Mutating a minibinder against a DinB-like protein

The target was a DinB-like domain-containing protein from Planococcaceae. Its site lay across helices from the two ends of the sequence shown, where nonpolar side chains mingle with polar and charged ones.

Target sequence: MNEEIMFRQWKTWRGMIIKLVDKMSEEEADQMPTPFRNSIRWNAGHLATGIDSFVSKSLGTEPFLPQRYKELFASGTSPQNWEGEVPSLEELKQVLRDQPDQIERVTAGKLDSKLLEPFLGMETLGEVLAFMISHDALHLGTMSAIRKTIKIQ

Starting minibinder, 64 residues: SESYGDPDNPRSEVFQLRSQLRALLAAGDLSPELERKIRRFLDMKSPTEEDVDAIMEALKKHFS

Co-folded model of the target and the binder:
């Protein structure tokens, strides 16, 4: 696999996600219209948190994102349970924008490294990164559906 | 220049793009036109670089 092409594709998906977020107000980003159980803000944070946590665990390094991101956006969390301040849309857009280059830098030359344990049948860091880009596409679709539903209501 | 990666090889760019497009479809609520273009791309045996460029432009336009 060409490492450069993979990260270029990832930036393309991130660009589309950021453009969607750019159309939202802070208030709209927290709406959870039926039948959705999360929000635009949660989906944006979830994308950033998932890959940051996975890569840092795989490399044995400190994550780039504050622990607060896991508290707000990890699997099993909900915007309904948030207390205290949450990242602004501007912060989230910047995190999403910077992340592909950050991850590329720390994974350079390591994509063929084996994981300590297979993840969903994947054995290397590169395979999981490629899978996580598909995860970006899924969440873009979810965010797009949420936004359309907000605009109807 | 025949095909843009092997569609059956999990490490190929085409295989990964197909996975990305399937994930997008599963989330739902795309325009019928975009859904039709994605499904057409997924049905291709050997998509070319031009086919990849066309579907990516359609995505960018839809989400612009």
């Amino acid at each position: 696999m060409n490492e450069e092409i993979m990260f270029r594709q990832w930036k393309t998906w991130r660009g589309m996600i950021i453009k969607l977020v750019d159309k939202m107000s802070e208030e709209e980003a927290d709406q959870m219209p039926t039948p959705f159980r999360n929000s635009i803000r949660w989906n944006a944070g979830h994308l950033a948190t998932g890959i940051d946590s996975f890569v840092s665990k795989s490399l044995g390094t400190e994550p780039f994102l504050p622990q607060r991101y896991k508290e707000l956006f990890a699997s099993g969390t909900s915007p309904q349970n948030w207390e205290g301040e949450v990242p602004s849309l501007e912060e989230l857009k910047q995190v999403l924008r910077d992340q592909p280059d950050q991850i590329e830098r720390v994974t350079a030359g390591k994509l063929d490294s084996k994981l300590l344990e297979p993840f969903l049948g994947m054995e290397t860091l590169g395979e999981v990164l490629a899978f996580m880009i598909s995860h970006d596409a899924l969440h873009l679709g979810t965010m797009s559906a949420i936004r359309k539903t907000i605009k109807i209501q | 220049s025949e095909s843009y990666g092997d569609p059956d090889n999990p490490r190929s760019e085409v295989f990964q793009l197909r996975s990305q497009l399937r994930a997008l479809l599963a989330a739902g609520d795309l325009s019928p036109e975009l859904e039709r273009k994605i499904r057409r791309f997924l049905d291709m045996k050997s998509p070319t670089e031009e086919d990849v460029d066309a579907i990516m432009e359609a995505l960018k336009k839809h989400f612009s």

All structures were predicted, and every outcome was computed from them rather than measured.

At the start, the binder's first helix set Gln20 and Leu24 against target Trp13, with Ala23 and Ala27 lying along target Ser134, Leu138 and Gly141. Its third helix brought Leu59 and Phe63 onto target Met16 and nearby residues. Each mutant was compared with the parent sequence, meaning the best design up to that point. Below, residues belong to the binder unless marked as the target's.

1. Asp29Glu was computed to be about neutral. The loop aspartate had rested against target Ala145 and formed a salt bridge with target Lys148, whereas the longer glutamate only grazed them. Leu24 gained a contact with target Leu140, so either the salt bridge contributed little or the new packing offset its loss. The parent sequence kept Asp29.

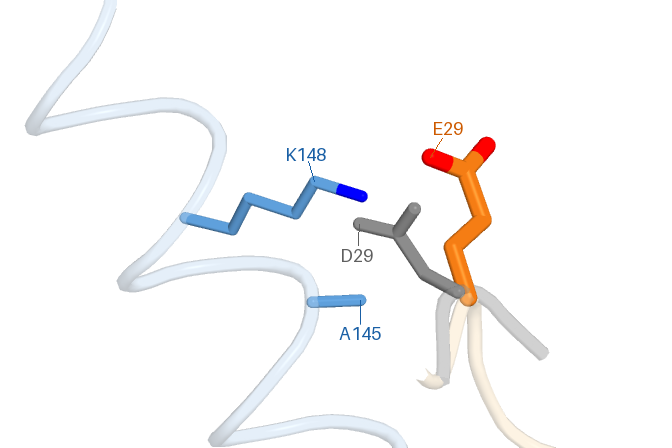
Asp29Glu beside target Ala145 and Lys148, with the old side chain in gray, the new one in orange and target residues in blue. In every panel, a dashed line is a polar contact in that particular model; the text counts only contacts that most of the models share.

2. Glu13Leu/Phe63Ile/Ser64Gln was computed to be strongly unfavorable. In the parent sequence, Glu13 had touched target Ile5, Phe63 had covered target Met16 and Leu140, and the Ser64 backbone had hydrogen-bonded to target Lys23. The mutant could not be placed reliably on the target and was discarded, with no single mutation identifiable as the cause.

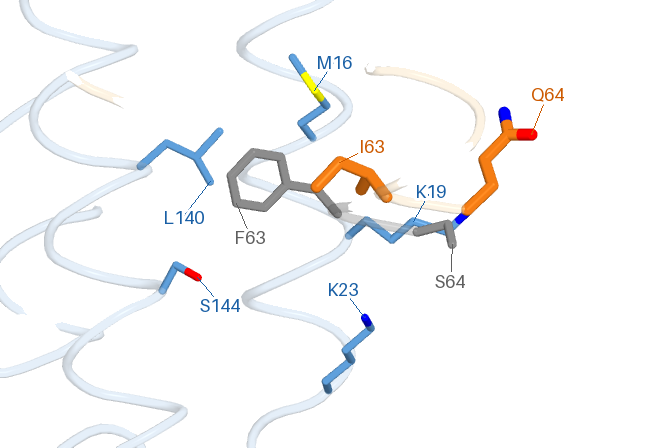
Phe63Ile and Ser64Gln with target Met16, Lys19, Lys23, Leu140 and Ser144.

3. Gln16Leu, in the first helix, was computed to be strongly favorable. Glutamine had lain against target Met1, while leucine settled against target Met6, plausibly a better match of nonpolar surfaces. Nearby, Glu13 gained a salt bridge to target Arg8 and a backbone hydrogen bond to target Gln9, although Gln20 lost its packing against target Ser134. This mutant became the parent sequence.

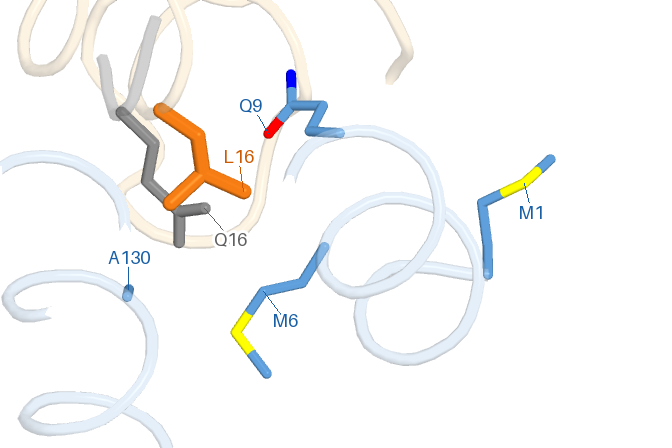
Gln16Leu among target Met1, Met6, Gln9 and Ala130.

4. For Lys60Glu, in the third helix, the computed effect was highly unfavorable. Lysine had only brushed target Thr12 and Met16, yet the mutant had no dependable placement. Such light contacts did not explain the loss, though reversing the charge may have disturbed the electrostatics of the binder or the complex. Lys60 stayed.

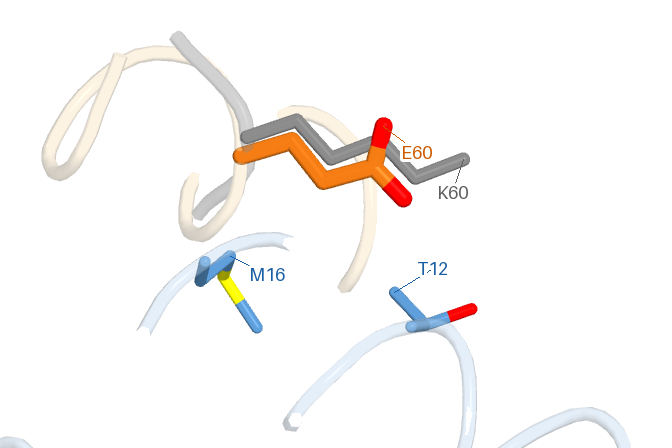
Lys60Glu near target Thr12 and Met16.

5. Gln20Met/Ala27Lys/Leu59Val was computed to be unfavorable by a wide margin. Methionine still lay against target Trp13 and Ile133 but lacked glutamine's hydrogen bonds to target Gln9 and Trp13. Lys27 added a hydrogen bond to target Thr142, and Val59 kept leucine's partners, target Trp13 and Met16. The lost polar bonds or the added bulk at position 27 may have outweighed the new contacts, and the set was dropped.

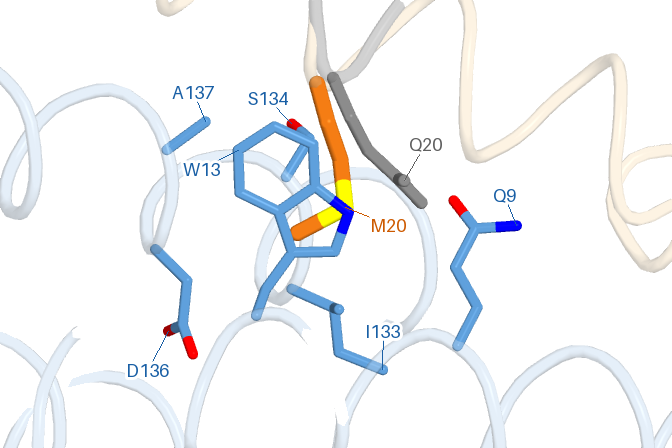
Gln20Met with target Gln9, Trp13, Ile133, Ser134 and Ala137.

6. Arg11Asn/Leu59Val/Ser64Asp was computed to be favorable. Loop position 11 exchanged a salt bridge with target Asp112 for packing against target Met1 and a hydrogen bond to that residue's backbone. Val59 again retained target Trp13 and Met16. The terminal Asp64 kept the backbone bond to target Lys23 and added a salt bridge to target Lys19, a plausible benefit of placing an acid near lysines. No mutation could be credited alone, and all three entered the parent sequence.

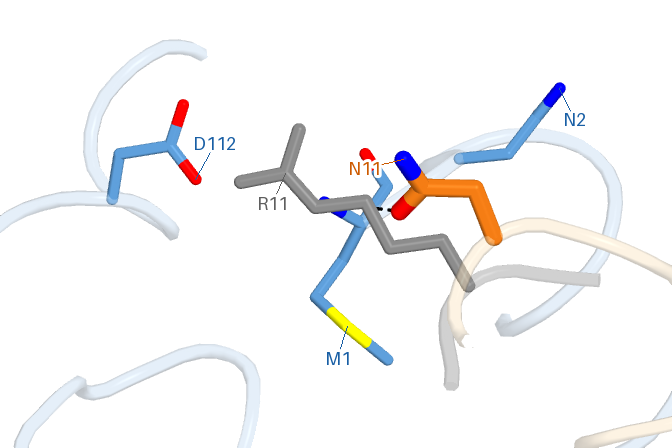
Arg11Asn with target Met1, Asn2 and Asp112.

7. Leu17Ser/Leu24Ser/Phe63Tyr gave a strongly unfavorable computed result. Leu17 had skimmed target Gln9, Leu24 had leaned on target Trp13 and Ala137, and Phe63 had met target Leu140 and Ser144. No trustworthy complex emerged for the mutant, which was set aside. Replacing two helical leucines with serine could have weakened both the helix and its nonpolar face, but the tyrosine was also a possible cause.

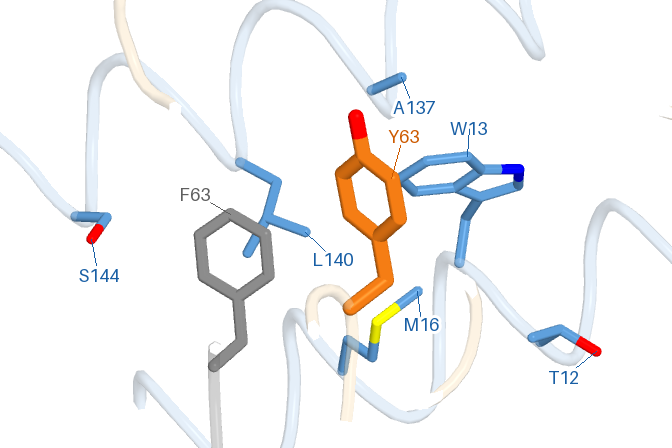
Phe63Tyr, laid onto the earlier design's pose, with target Trp13, Met16, Leu140 and Ser144.

8. Phe63Tyr alone was computed to be strongly unfavorable. The ring still met target Leu140 and Ser144, and the residue gained a backbone hydrogen bond to target Lys23, but Leu24 lost contact with target Ala137. The added hydroxyl may have been costly to bury or may have nudged the helices out of position. Phenylalanine was retained.

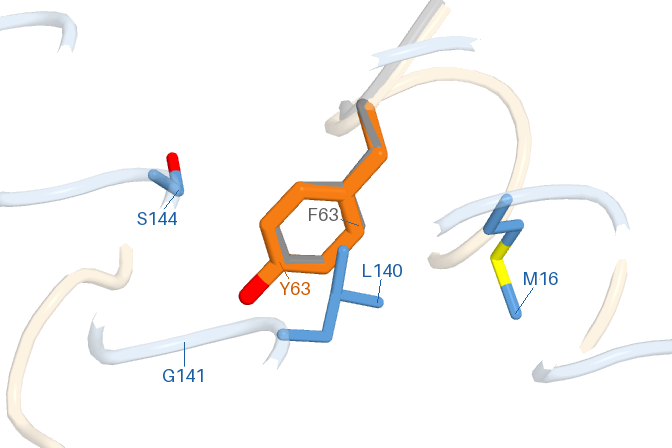
Phe63Tyr beside target Met16, Leu140, Gly141 and Ser144.

9. The computed effect of Asn11Val/Leu16Asp/Ser19Asn was very unfavorable. Val11 lost asparagine's hold on target Met1, and Asp16 gave up leucine's packing against target Met6 and Gln9. Position 19 remained in marginal contact with target Ser134, while Glu13 lost its salt bridge to target Arg8. A charge facing nonpolar surface at position 16 was a likely contributor, and none of these mutations was kept.

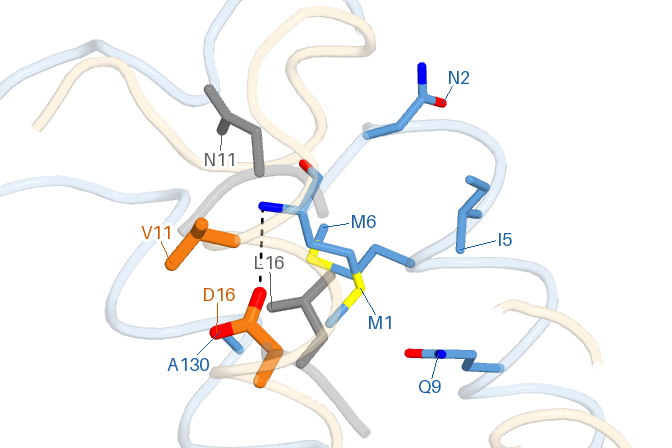
Leu16Asp and Asn11Val with target Met1, Ile5, Met6 and Gln9.

10. Leu17Gly/Ala23Ser/Asp29Ala was computed to be highly unfavorable. Gly17 stayed at the fringe of target Gln9, and Ser23 kept alanine's contacts with target Ser134 and Leu138. Ala29 preserved the backbone bond to target Lys148 but not the salt bridge, and Leu16 lost contact with target Met6. Glycine and serine support helices less well than the residues they replaced, so the first helix may have loosened. The parent sequence stood.

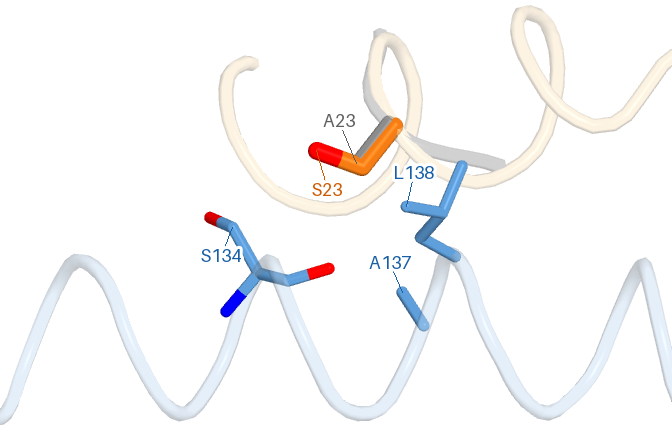
Ala23Ser with target Ser134, Ala137 and Leu138.

11. With Leu16Ala, the computed outcome was strongly unfavorable. Leucine had reached target Met6 and Gln9, and trimming it to a methyl group left the binder without a reliable placement. Together with the earlier gain over glutamine, this suggested that the position needed size as well as nonpolar character. Leu16 remained.

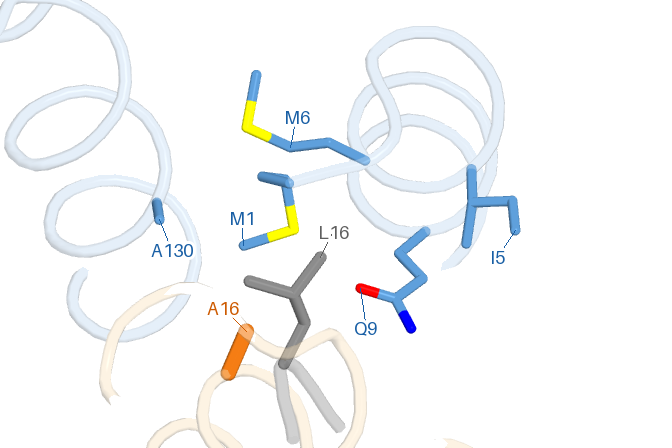
Leu16Ala among target Met1, Ile5, Met6, Gln9 and Ala130.

12. Asn11Asp/Leu16Met/Phe63Tyr was computed to be very unfavorable. Asp11 kept the contacts with target Met1 and added a hydrogen bond to the backbone of target Asn2. Met16 still met target Met6 but exchanged target Gln9 for target Ile5. Leu24 lost target Ala137, just as with Phe63Tyr alone, so the tyrosine may have been enough to cause the decline. The mutant was dropped, leaving the other two mutations hard to judge.

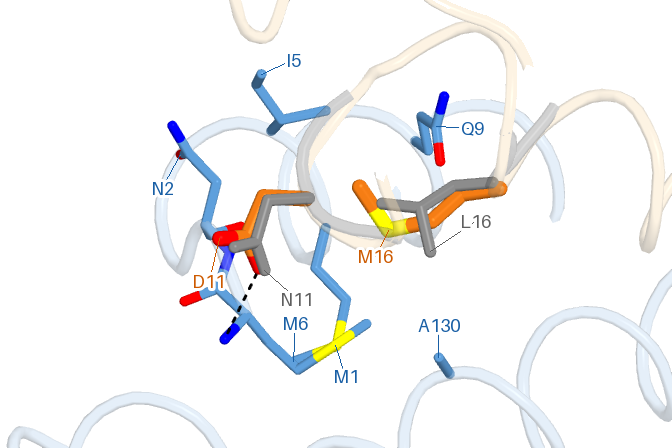
Leu16Met and Asn11Asp with target Met1, Asn2, Ile5, Met6 and Gln9.

13. Glu13Lys/Leu21Glu/Val59Tyr had a large unfavorable computed effect. Glu13 had paired with target Arg8, Leu21 had lightly touched target Trp13, and Val59 had sat against target Trp13 and Met16. The mutant's position on the target was too uncertain to interpret, and it was not kept. Charge repulsion at position 13, an acid near nonpolar surface at 21 and crowding at 59 were all possible reasons.

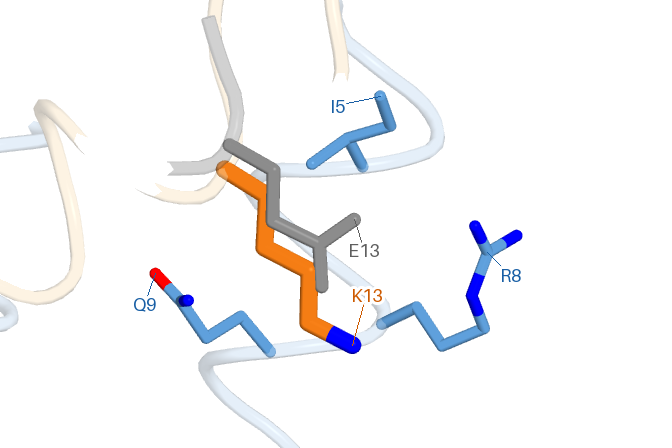
Glu13Lys beside target Ile5, Arg8 and Gln9.

14. Pro7Ile/Asp29Gly/Glu49Lys was computed to be favorable. Neither loop position 7 nor third-helix position 49 touched the target consistently, before or after. Gly29 gave up the packing against target Ala145 and the salt bridge to target Lys148, keeping only its backbone hydrogen bond to that lysine. The contacts did not explain the gain, which might have come from loop geometry or a less negative overall charge. All three mutations joined the parent sequence.

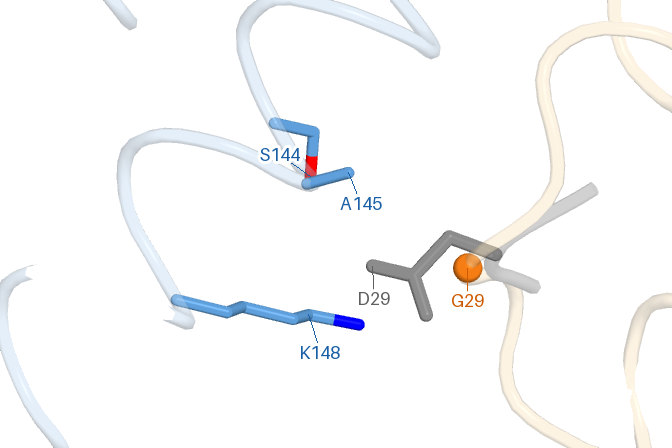
Asp29Gly with target Ser144, Ala145 and Lys148.

15. Glu13Tyr was computed to be strongly unfavorable. Tyrosine lay against target Ile5 and Gln9, but the salt bridge to target Arg8 and the backbone hydrogen bond to target Gln9 were gone. Because this mutation came alone, it was good evidence that aromatic packing could not replace those polar interactions in the model. Glu13 stayed.

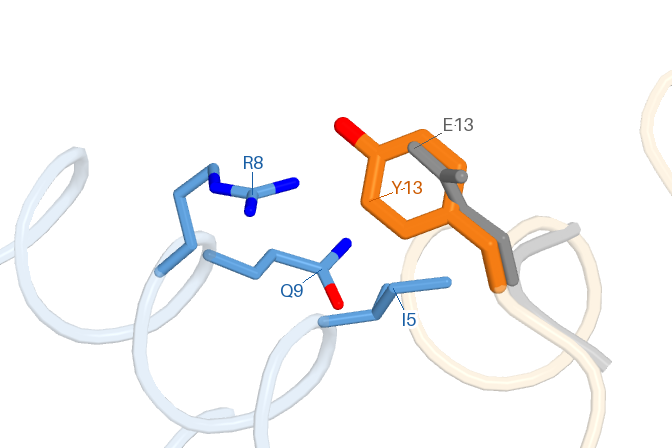
Glu13Tyr with target Ile5, Arg8 and Gln9.

16. For Glu13Asp/Ala23Val/Ala27Gln, the computed result was highly unfavorable. The prediction gave no convincing complex, and the parent sequence was unchanged. Aspartate preserved the charge but may have been too short to reach target Arg8. The alanines had fitted closely against target Ser134, Leu138 and Gly141, where larger side chains could have held the helices apart.

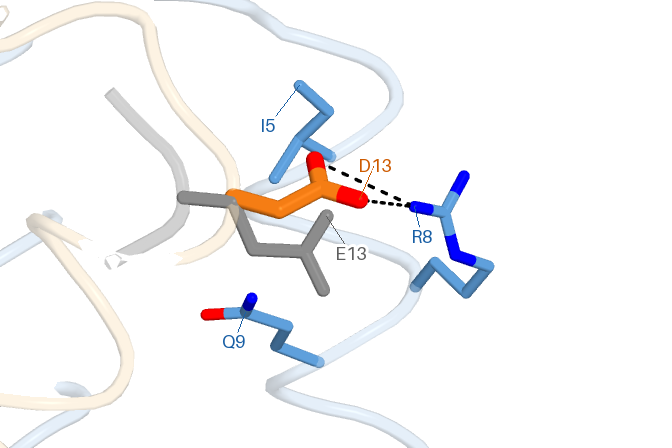
Glu13Asp near target Ile5, Arg8 and Gln9.

17. Glu13Ser/Leu17Ser/Gly29Asp was computed to be strongly unfavorable. Both serines formed hydrogen bonds to target Gln9, and Asp29 recovered its contact with target Ala145 and its salt bridge to target Lys148. These additions apparently did not make up for losing the salt bridge to target Arg8, the helix-favoring Leu17 or any benefit of Gly29. The mutant was discarded.

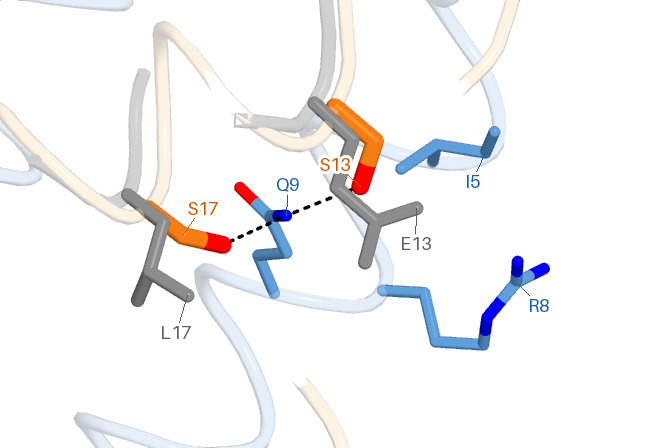
Glu13Ser and Leu17Ser with target Ile5, Arg8 and Gln9.

The best design overall was mutant 14, which carried Pro7Ile/Arg11Asn/Gln16Leu/Asp29Gly/Glu49Lys/Leu59Val/Ser64Asp. Relative to the start, this combination was computed to be strongly favorable, and its interface was predicted with confidence.

Final sequence: SESYGDIDNPNSEVFLLRSQLRALLAAGGLSPELERKIRRFLDMKSPTKEDVDAIMEAVKKHFD

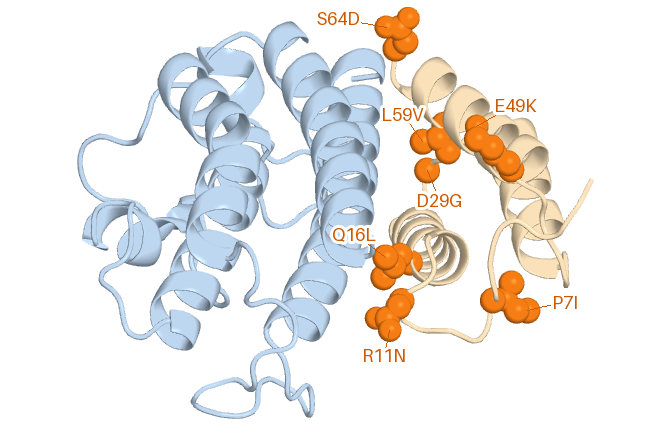
The whole final complex, with the target in pale blue, the binder in pale orange and side chains that differ from the start as orange spheres.

Against this target, the predictions favored a largely nonpolar center with acids placed near basic residues at its edges. Leu24, Val59 and Phe63 covered the patch formed by target Trp13, Met16 and Leu140. Gln20 supplied hydrogen bonds to target Gln9 and Trp13, while the small Ala23 and Ala27 fitted against the target helix bearing Leu138. At the edges, Glu13 paired with target Arg8 and Asp64 with target Lys19. Position 29 could do without an acid, reaching target Lys148 through its backbone.

The clearest preferences, drawn from single mutations, were for glutamate at binder position 13, leucine at 16, lysine at 60 and phenylalanine at 63. Contacts alone would not have revealed them all: Lys60 had been peripheral, and Leu16 was not among the main contacts in the final model. Support for glutamine at 20, small residues at 23 and 27, aliphatic ones at 17, 24 and 59, and an acid at 64 was less direct, because those positions changed only in combinations. The predictions argued against removing the acid at 13, putting a small or polar residue at 16, reversing the charge at 60 or adding a hydroxyl to the ring at 63. Extra hydrogen bonds and salt bridges did not by themselves ensure better predicted binding.